# Minibinder mutations against a HicB family antitoxin

The target is a type II toxin-antitoxin system HicB family antitoxin from Bacteroidota, possibly a single domain of the protein.

Target sequence: MRKLRAIISKGPEDYGAWIEKFPGVYGAGETVAEAKKNLKEGLKLYVKHNEVPDWLKNKEYVVIYKYDSQSFLNYFKGIFTNAALERLSGINQRQINHYATGRKKPRPEQLKKLEIGIHKLAGELLAVEL

Starting binder sequence: DEEEKERLFFKVGRVMRLYIEAEKDEELRRDLEVLKRIDRLLRRIIRDLREFVDSTGDDDDIEEFKHIINFLEPLRKELRELIKKQ

Predicted starting complex, target first:
């Protein structure tokens, strides 16, 4: 299965989206959700105007999203409270708020703590039966 | 420069958002001022992309950005034809 790596990034006034190493597919929006939606529309426009491989026409791929910290925190704030993110990552809630507002940019080790925390939760969730 | 490439990617994204909105919305497709604004933005971003191609020494960047330009130019041509019909 082919992977498309979509970059989601916070700019000064909006969010941008593009596919890494795949020129011609772009999205933007005032929210991460809007940018992701417009990225999908951009991909449809690209397929309409270009000769593309069958796997792209047939949607034989998965999209992997790489977020900067601000994009991640704002996109998932309806799911995770700052307290929940602290429990998952060990990062203080005030620091998480600074990352979410863009007041401070996390160091790579802080990004790794967030990633490890959410991946650990995902593993626990997969083991749940109801 | 990676910062300059990202700045250009943000600009392309903004213009494409406007283009797609106008393609989908009949009122926007009839609004000559909206169409002319999108045309000006496409012209500017294509120029900025060409300037990056001319100034960079990285062959992979040149190929990448020429591909972006080759994608955008037909879209602008279609837009300019729509403007002429108004």
């Amino acid at each position: 299965m082919r992977k498309l790596r979509a970059i989601i990034s916070k700019g000064p006034e909006d969010y941008g989206a593009w596919i890494e190493k795949f020129p011609g597919v772009y999205g933007a929006g005032e929210t991460v959700a809007e940018a992701k939606k417009n990225l999908k529309e951009g991909l449809k426009l690209y397929v309409k105007h270009n000769e593309v491989p069958d796997w792209l026409k047939n949607k034989e791929y998965v999209v992997i999203y790489k977020y900067d910290s601000q994009s991640f925190l704002n996109y998932f704030k309806g799911i995770f409270t700052n307290a929940a993110l602290e429990r998952l990552s060990g990062i203080n809630q005030r620091q998480i708020n600074h990352y979410a507002t863009g007041r401070k940019k996390p160091r790579p080790e802080q990004l790794k703590k967030l990633e490890i925390g959410i991946h650990k939760l995902a593993g626990e969730l997969l083991a749940v039966e109801l | 420069d990676e910062e300059e490439k990202e700045r250009l990617f943000f600009k392309v994204g903004r213009v494409m958002r406007l283009y797609i909105e106008a393609e989908k919305d009949e009122e926007l497709r009839r609004d000559l001022e909206v169409l002319k604004r999108i045309d000006r933005l496409l012209r500017r971003i294509i120029r900025d992309l060409r300037e990056f191609v001319d100034s960079t020494g990285d062959d992979d960047d040149i190929e990448e950005f020429k591909h972006i330009i080759n994608f955008l130019e037909p879209l602008r041509k279609e837009l300019r034809e729509l403007i002429k019909k108004q």

All structures here, and all gains or losses in stability, are computed rather than measured.

## Candidate 1: Phe10 to Leu

Mutating Phe10 to Leu in the binder's first helix is predicted to destabilize the complex. Phe10 lies across the target's strands and the adjoining loop, touching Ser9, Lys10, Gly11, Tyr15, Gly16 and Trp18. Leucine reaches only Gly11 and Trp18, and binder Phe71 also loses contact with target Leu45. Glycines leave the backbone exposed, and a broad ring probably covers that flat surface better than a smaller, branched side chain. The starting design remains the parent.

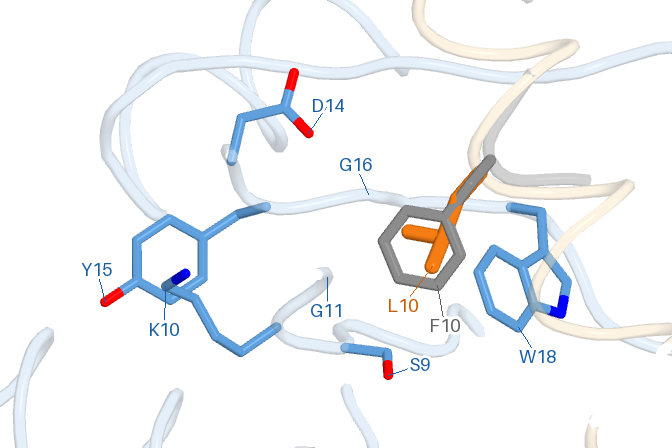
Phe10 to Leu beside target Gly11, Tyr15, Gly16 and Trp18, with the old side chain in gray, the new one in orange and target residues in blue. The close-ups each come from a single predicted structure, whose polar contacts are dashed; the description keeps to bonds found in a majority of the models.

## Candidate 2: Gly13 to Asp

Gly13 to Asp, also in helix 1, is predicted to destabilize the complex greatly. The glycine just grazes the target strand formed by Tyr26, Gly27 and Ala28. With aspartate, no reliable binding arrangement emerges. A likely reason is that the helix passes too close to the strand to fit a charged side chain.

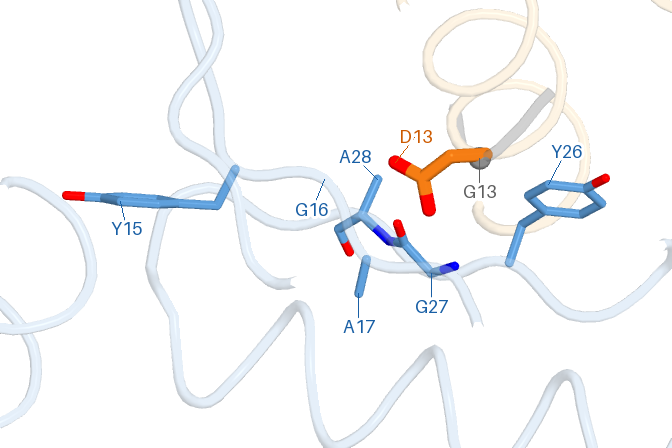
Gly13 to Asp, overlaid on the parent's pose, near target Tyr26, Gly27 and Ala28.

## Candidate 3: His67 to Gln

The model predicts that His67 to Gln, in helix 4, stabilizes the complex. Both side chains rest against Pro23 in a target loop, and the only other difference is that binder Phe71 no longer touches target Leu45. These contacts do not explain the gain. The Gln67 design becomes the parent.

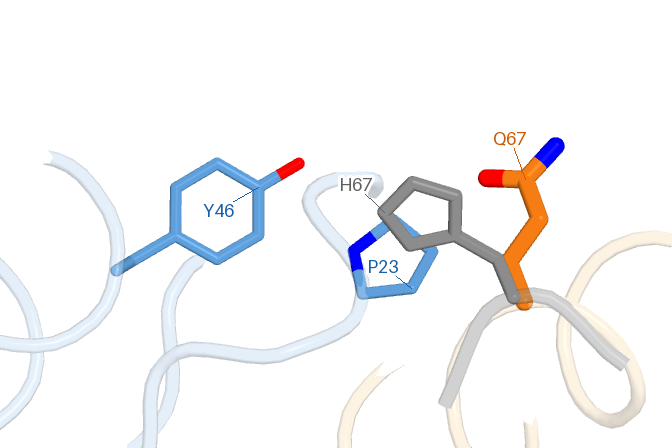
His67 to Gln with target Pro23 and Tyr46.

## Candidate 4: Phe9 to Leu

A large destabilization is predicted for Phe9 to Leu. In the parent, this helix 1 ring packs against the target's aromatic strand residues Trp18 and Tyr26. The leucine variant cannot be placed on the target with confidence. Leucine is still hydrophobic, so the result suggests that the site depends on the shape of a six-membered aromatic ring.

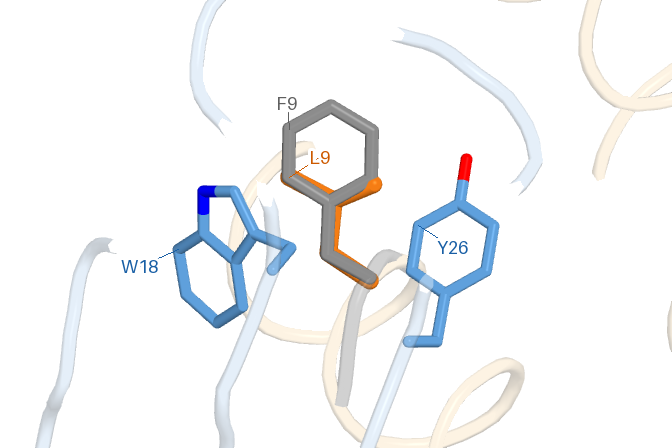
Phe9 to Leu next to target Trp18 and Tyr26.

## Candidate 5: Arg17 to Glu

Arg17 to Glu is predicted to be strongly destabilizing. From helix 1, Arg17 forms a salt bridge with Glu34 on a target helix. Reversing the charge leaves the binder without a trustworthy pose, plausibly because an attraction gives way to repulsion between carboxylates.

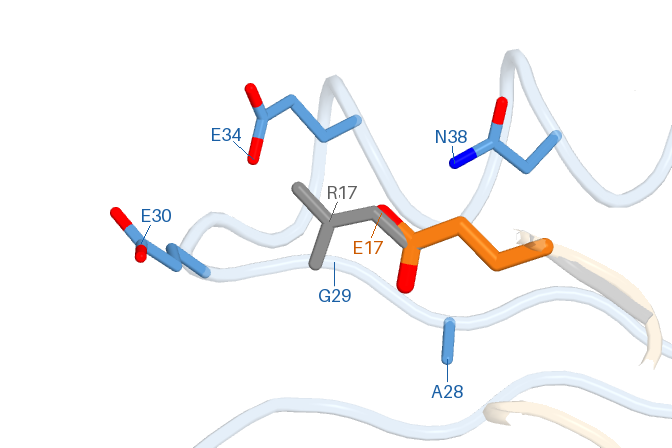
Arg17 to Glu near target Glu30, Glu34 and Asn38.

## Candidate 6: Phe71 to Tyr

Changing Phe71 to Tyr in helix 4 is predicted to stabilize the complex. The ring keeps its packing against target Gly24 and Tyr46, and the residue now also hydrogen bonds to the Tyr46 backbone. Elsewhere, binder Ile20 picks up a contact with target Leu45. The added hydroxyl probably helps by finding a polar partner without disturbing the ring's fit. This design, with Gln67 and Tyr71, is the new parent.

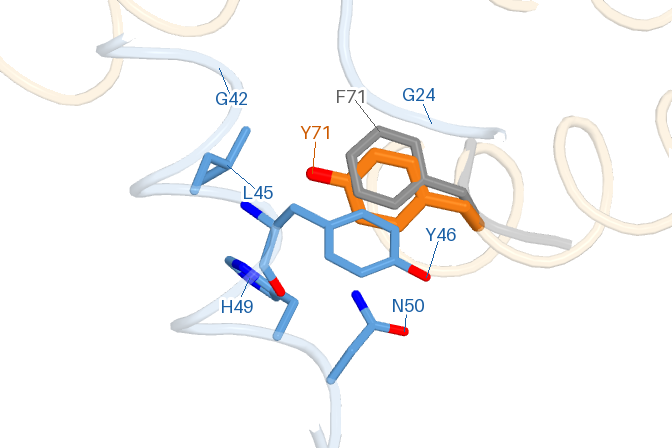
Phe71 to Tyr among target Gly24, Leu45, Tyr46, His49 and Asn50.

## Candidate 7: Arg14 to Leu and Leu75 to Trp

Together, Arg14 to Leu and Leu75 to Trp are predicted to destabilize the complex severely. In the parent, Arg14 in helix 1 pairs with Asp14 in a target loop, and Leu75 in helix 4 sits against target His49. The double mutant yields no dependable pose. Leucine cannot form the salt bridge and tryptophan may crowd His49, but their effects cannot be separated.

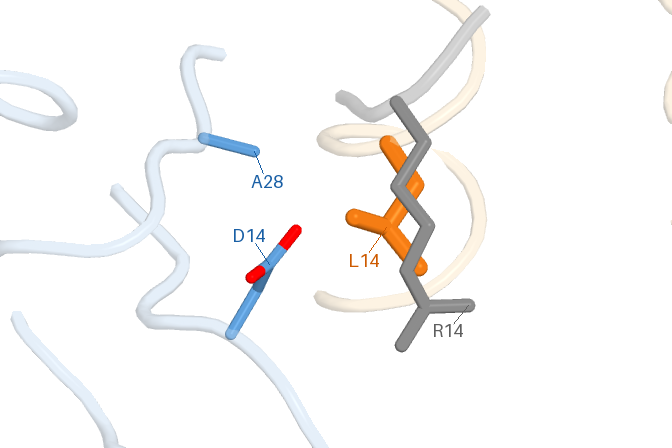
Arg14 to Leu with target Asp14 and Ala28.

## Candidate 8: Phe9 to Tyr and Glu64 to Val

Combining Phe9 to Tyr with Glu64 to Val gives a large predicted loss of stability. Tyr9 packs against target Trp18 and Tyr26 as phenylalanine does. In helix 4, Glu64 touches target Pro23, whereas the shorter valine makes no lasting contact with the target. Binder Glu6 gains a hydrogen bond to target Ser9, but Tyr71 loses its bond to the target's Tyr46 backbone. The lost contacts both lie on helix 4, which hints at trouble there, although this candidate isolates neither mutation.

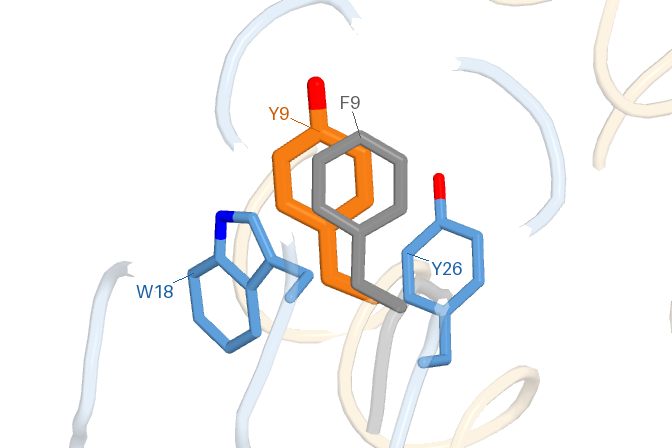
Phe9 to Tyr beside target Trp18 and Tyr26.

## Candidate 9: Arg17 to Gln

With Arg17 to Gln, the complex is predicted to be far less stable. In the current parent, Arg17 forms its salt bridge with target Glu34 and also leans on target Asn38. Glutamine keeps the Asn38 contact but offers Glu34 only a neutral hydrogen bond, and binder Glu64 slips off target Pro23. Taken with the glutamate result, this suggests that the positive charge itself matters here.

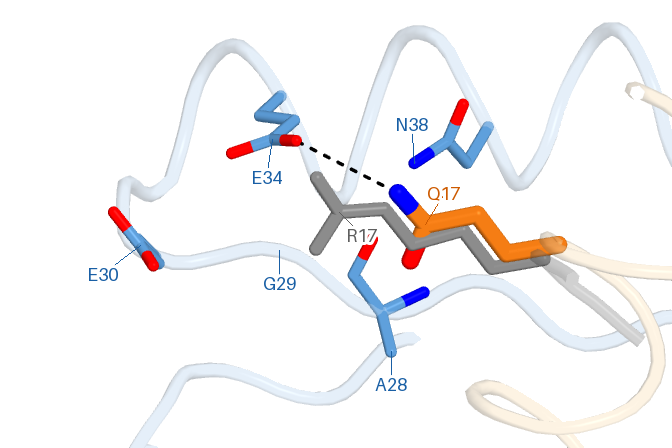
Arg17 to Gln near target Glu34 and Asn38.

## Candidate 10: Phe9 to Trp and Phe10 to Trp

Phe9 to Trp with Phe10 to Trp is predicted to destabilize the complex. Trp9 still packs against target Trp18 and Tyr26. Trp10 covers much of the same strand and loop surface as Phe10 but misses Trp18.

Other contacts rearrange. Binder Arg17 gains a salt bridge with target Glu30, Ile20 trades target Leu45 for Asn38, and Ile68 reaches target Gly24. Binder Glu6 leaves target Trp18, and Arg14 loses its salt bridge with target Asp14. The larger rings may shift how helix 1 sits, though neither can be blamed individually.

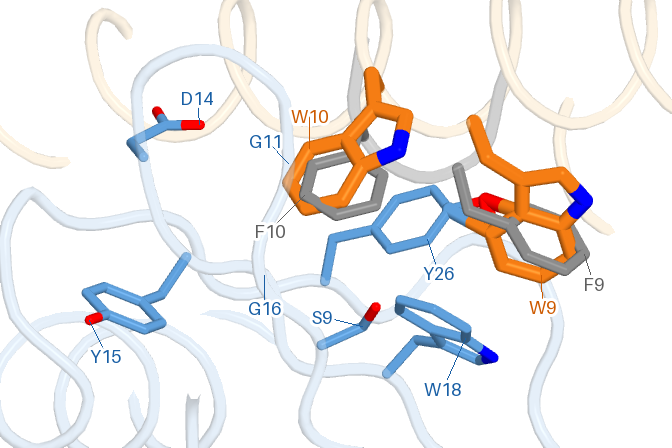
Phe9 to Trp and Phe10 to Trp against target Gly11, Tyr15, Gly16, Trp18 and Tyr26.

## Candidate 11: Tyr19 to Ala

Shortening Tyr19 to Ala is predicted to destabilize the complex sharply. The tyrosine extends from helix 1 to Leu45 on a target helix, and the alanine variant has no well-defined placement. A methyl group is probably too short to cover this hydrophobic residue, and the ring may also support the binder's own fold.

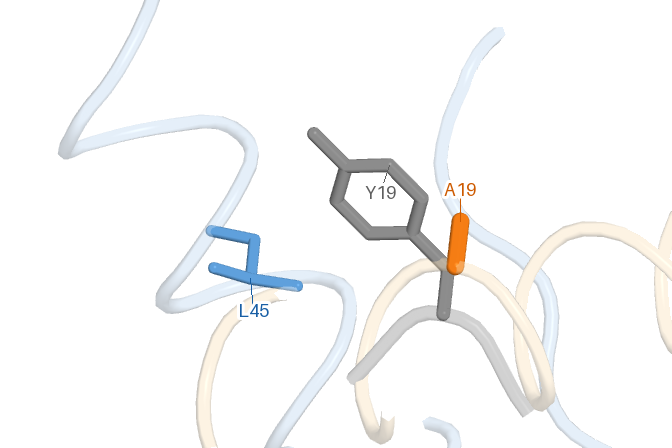
Tyr19 to Ala next to target Leu45.

## Candidate 12: Leu75 to Thr

The prediction for Leu75 to Thr is a major destabilization. Leu75 packs against target His49, while with threonine the model finds no convincing pose. Threonine is shorter, more polar and less suited to a helix, so it could compromise either the packing or helix 4 itself.

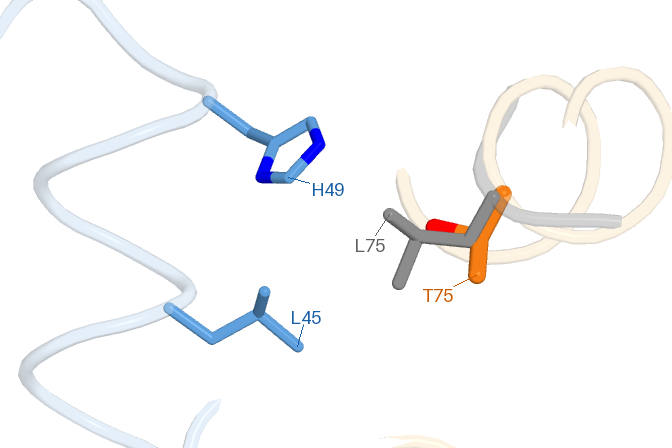
Leu75 to Thr, superimposed on the parent's pose, with target Leu45 and His49.

## Candidate 13: Phe9 to Leu and Tyr71 to Pro

Phe9 to Leu paired with Tyr71 to Pro is predicted to leave the complex much less stable. The parent's rings pack against target Trp18 and Tyr26 from position 9, and against target Gly24 and Tyr46 from position 71. Without them, the pose is unreliable. Proline cannot reproduce the hydrogen bond to Tyr46 and is likely to distort helix 4. However, Leu9 alone is very damaging in an earlier parent, so proline's share is unknown.

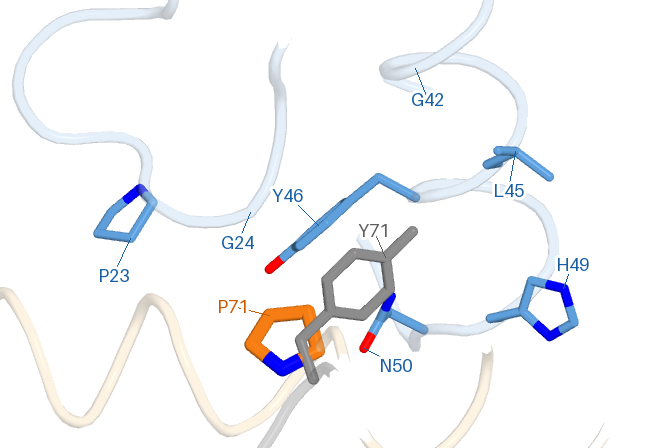
Tyr71 to Pro near target Gly24, Leu45, Tyr46 and His49.

## Candidate 14: Phe9 to Trp

On its own, Phe9 to Trp is predicted to destabilize the complex greatly. Where Phe9 nestles against target Trp18 and Tyr26, the tryptophan variant gives no credible pose. Aromatic character alone appears insufficient, perhaps because the fused ring fits awkwardly. Yet the same mutation does retain a pose alongside Trp10, with a smaller predicted loss, and the contacts do not explain that difference.

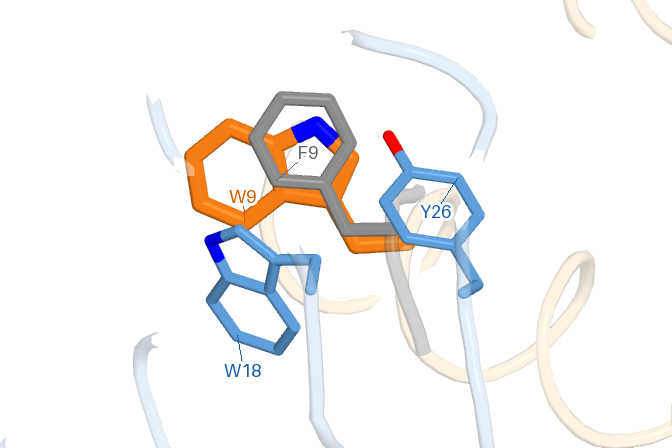
Phe9 to Trp with target Trp18 and Tyr26.

## Candidate 15: Glu6 to Ala

Glu6 to Ala, near the start of helix 1, brings a steep drop in predicted stability. Glu6 lies against target Trp18, and the alanine variant cannot be positioned with any certainty. The methylene groups of glutamate may help cover the indole ring, though this contact alone does not clearly account for so large an effect.

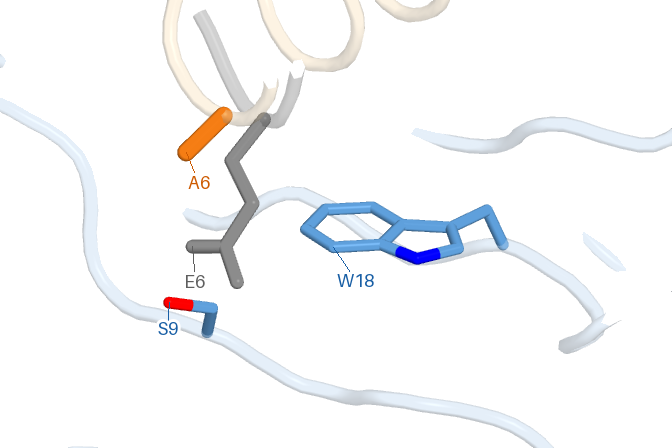
Glu6 to Ala beside target Ser9 and Trp18.

## Candidate 16: Phe9 to Tyr and Arg17 to Lys

Phe9 to Tyr together with Arg17 to Lys is predicted to stabilize the complex. Tyr9 preserves the packing against target Trp18 and Tyr26. Lys17 keeps the salt bridge with target Glu34 but gives up arginine's contact with Asn38. Ring shape and positive charge both survive, which may be why the mutations are tolerated, but the contacts do not reveal the source of the gain and neither can take sole credit. Tyr9's presence here also makes Val64 the likelier problem in candidate 8. Both mutations are kept.

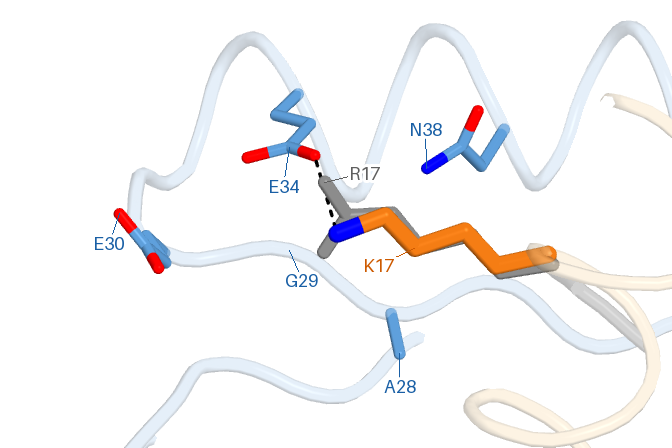
Arg17 to Lys near target Glu34 and Asn38.

## The final design

Candidate 16 is the best design overall, carrying Tyr9, Lys17, Gln67 and Tyr71. Its interface is modelled with confidence, and its complex is predicted to be far more stable than that of the starting design.

Final binder sequence: DEEEKERLYFKVGRVMKLYIEAEKDEELRRDLEVLKRIDRLLRRIIRDLREFVDSTGDDDDIEEFKQIINYLEPLRKELRELIKKQ

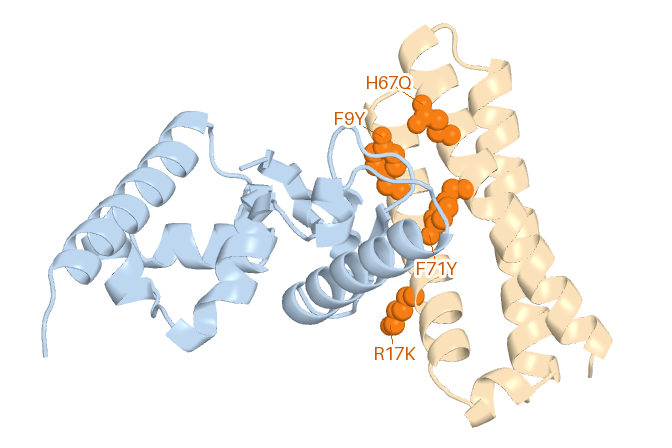
The whole final complex, with the target in pale blue, the binder in pale orange and side chains that differ from the start as orange spheres.

## What this target wants from a binder

Along helix 1, the predictions favor six-membered aromatic rings against the target's strands: Tyr or Phe at binder position 9 for Trp18 and Tyr26, and Phe at position 10 for the flat surface around Gly11 and Gly16. They also favor keeping Glu6 against target Trp18, Gly13 where the helix passes close to a strand, and Tyr19 over target Leu45.

Position 17 does best with a positive charge, Lys or Arg, facing target Glu34. The final model also pairs binder Arg14, Glu23 and Lys24 with target Asp14, Lys48 and Glu41, respectively, though none of these salt bridges is tested alone.

On helix 4, the predictions favor Gln67 beside target Pro23, Tyr71 packing and hydrogen bonding at target Tyr46, and Leu75 against target His49. Keeping Glu64 near Pro23 also looks prudent.

They disfavor Leu or Trp at position 9, Leu at 10, Asp at 13, Glu or Gln at 17, Ala at 6 or 19, and Thr at 75. Leu14, Val64, Pro71, Trp10 and Trp75 appear only in double mutants predicted to be less stable, so the case against each is weaker. Overall, the predictions favor modest substitutions that preserve ring shape and charge pairing.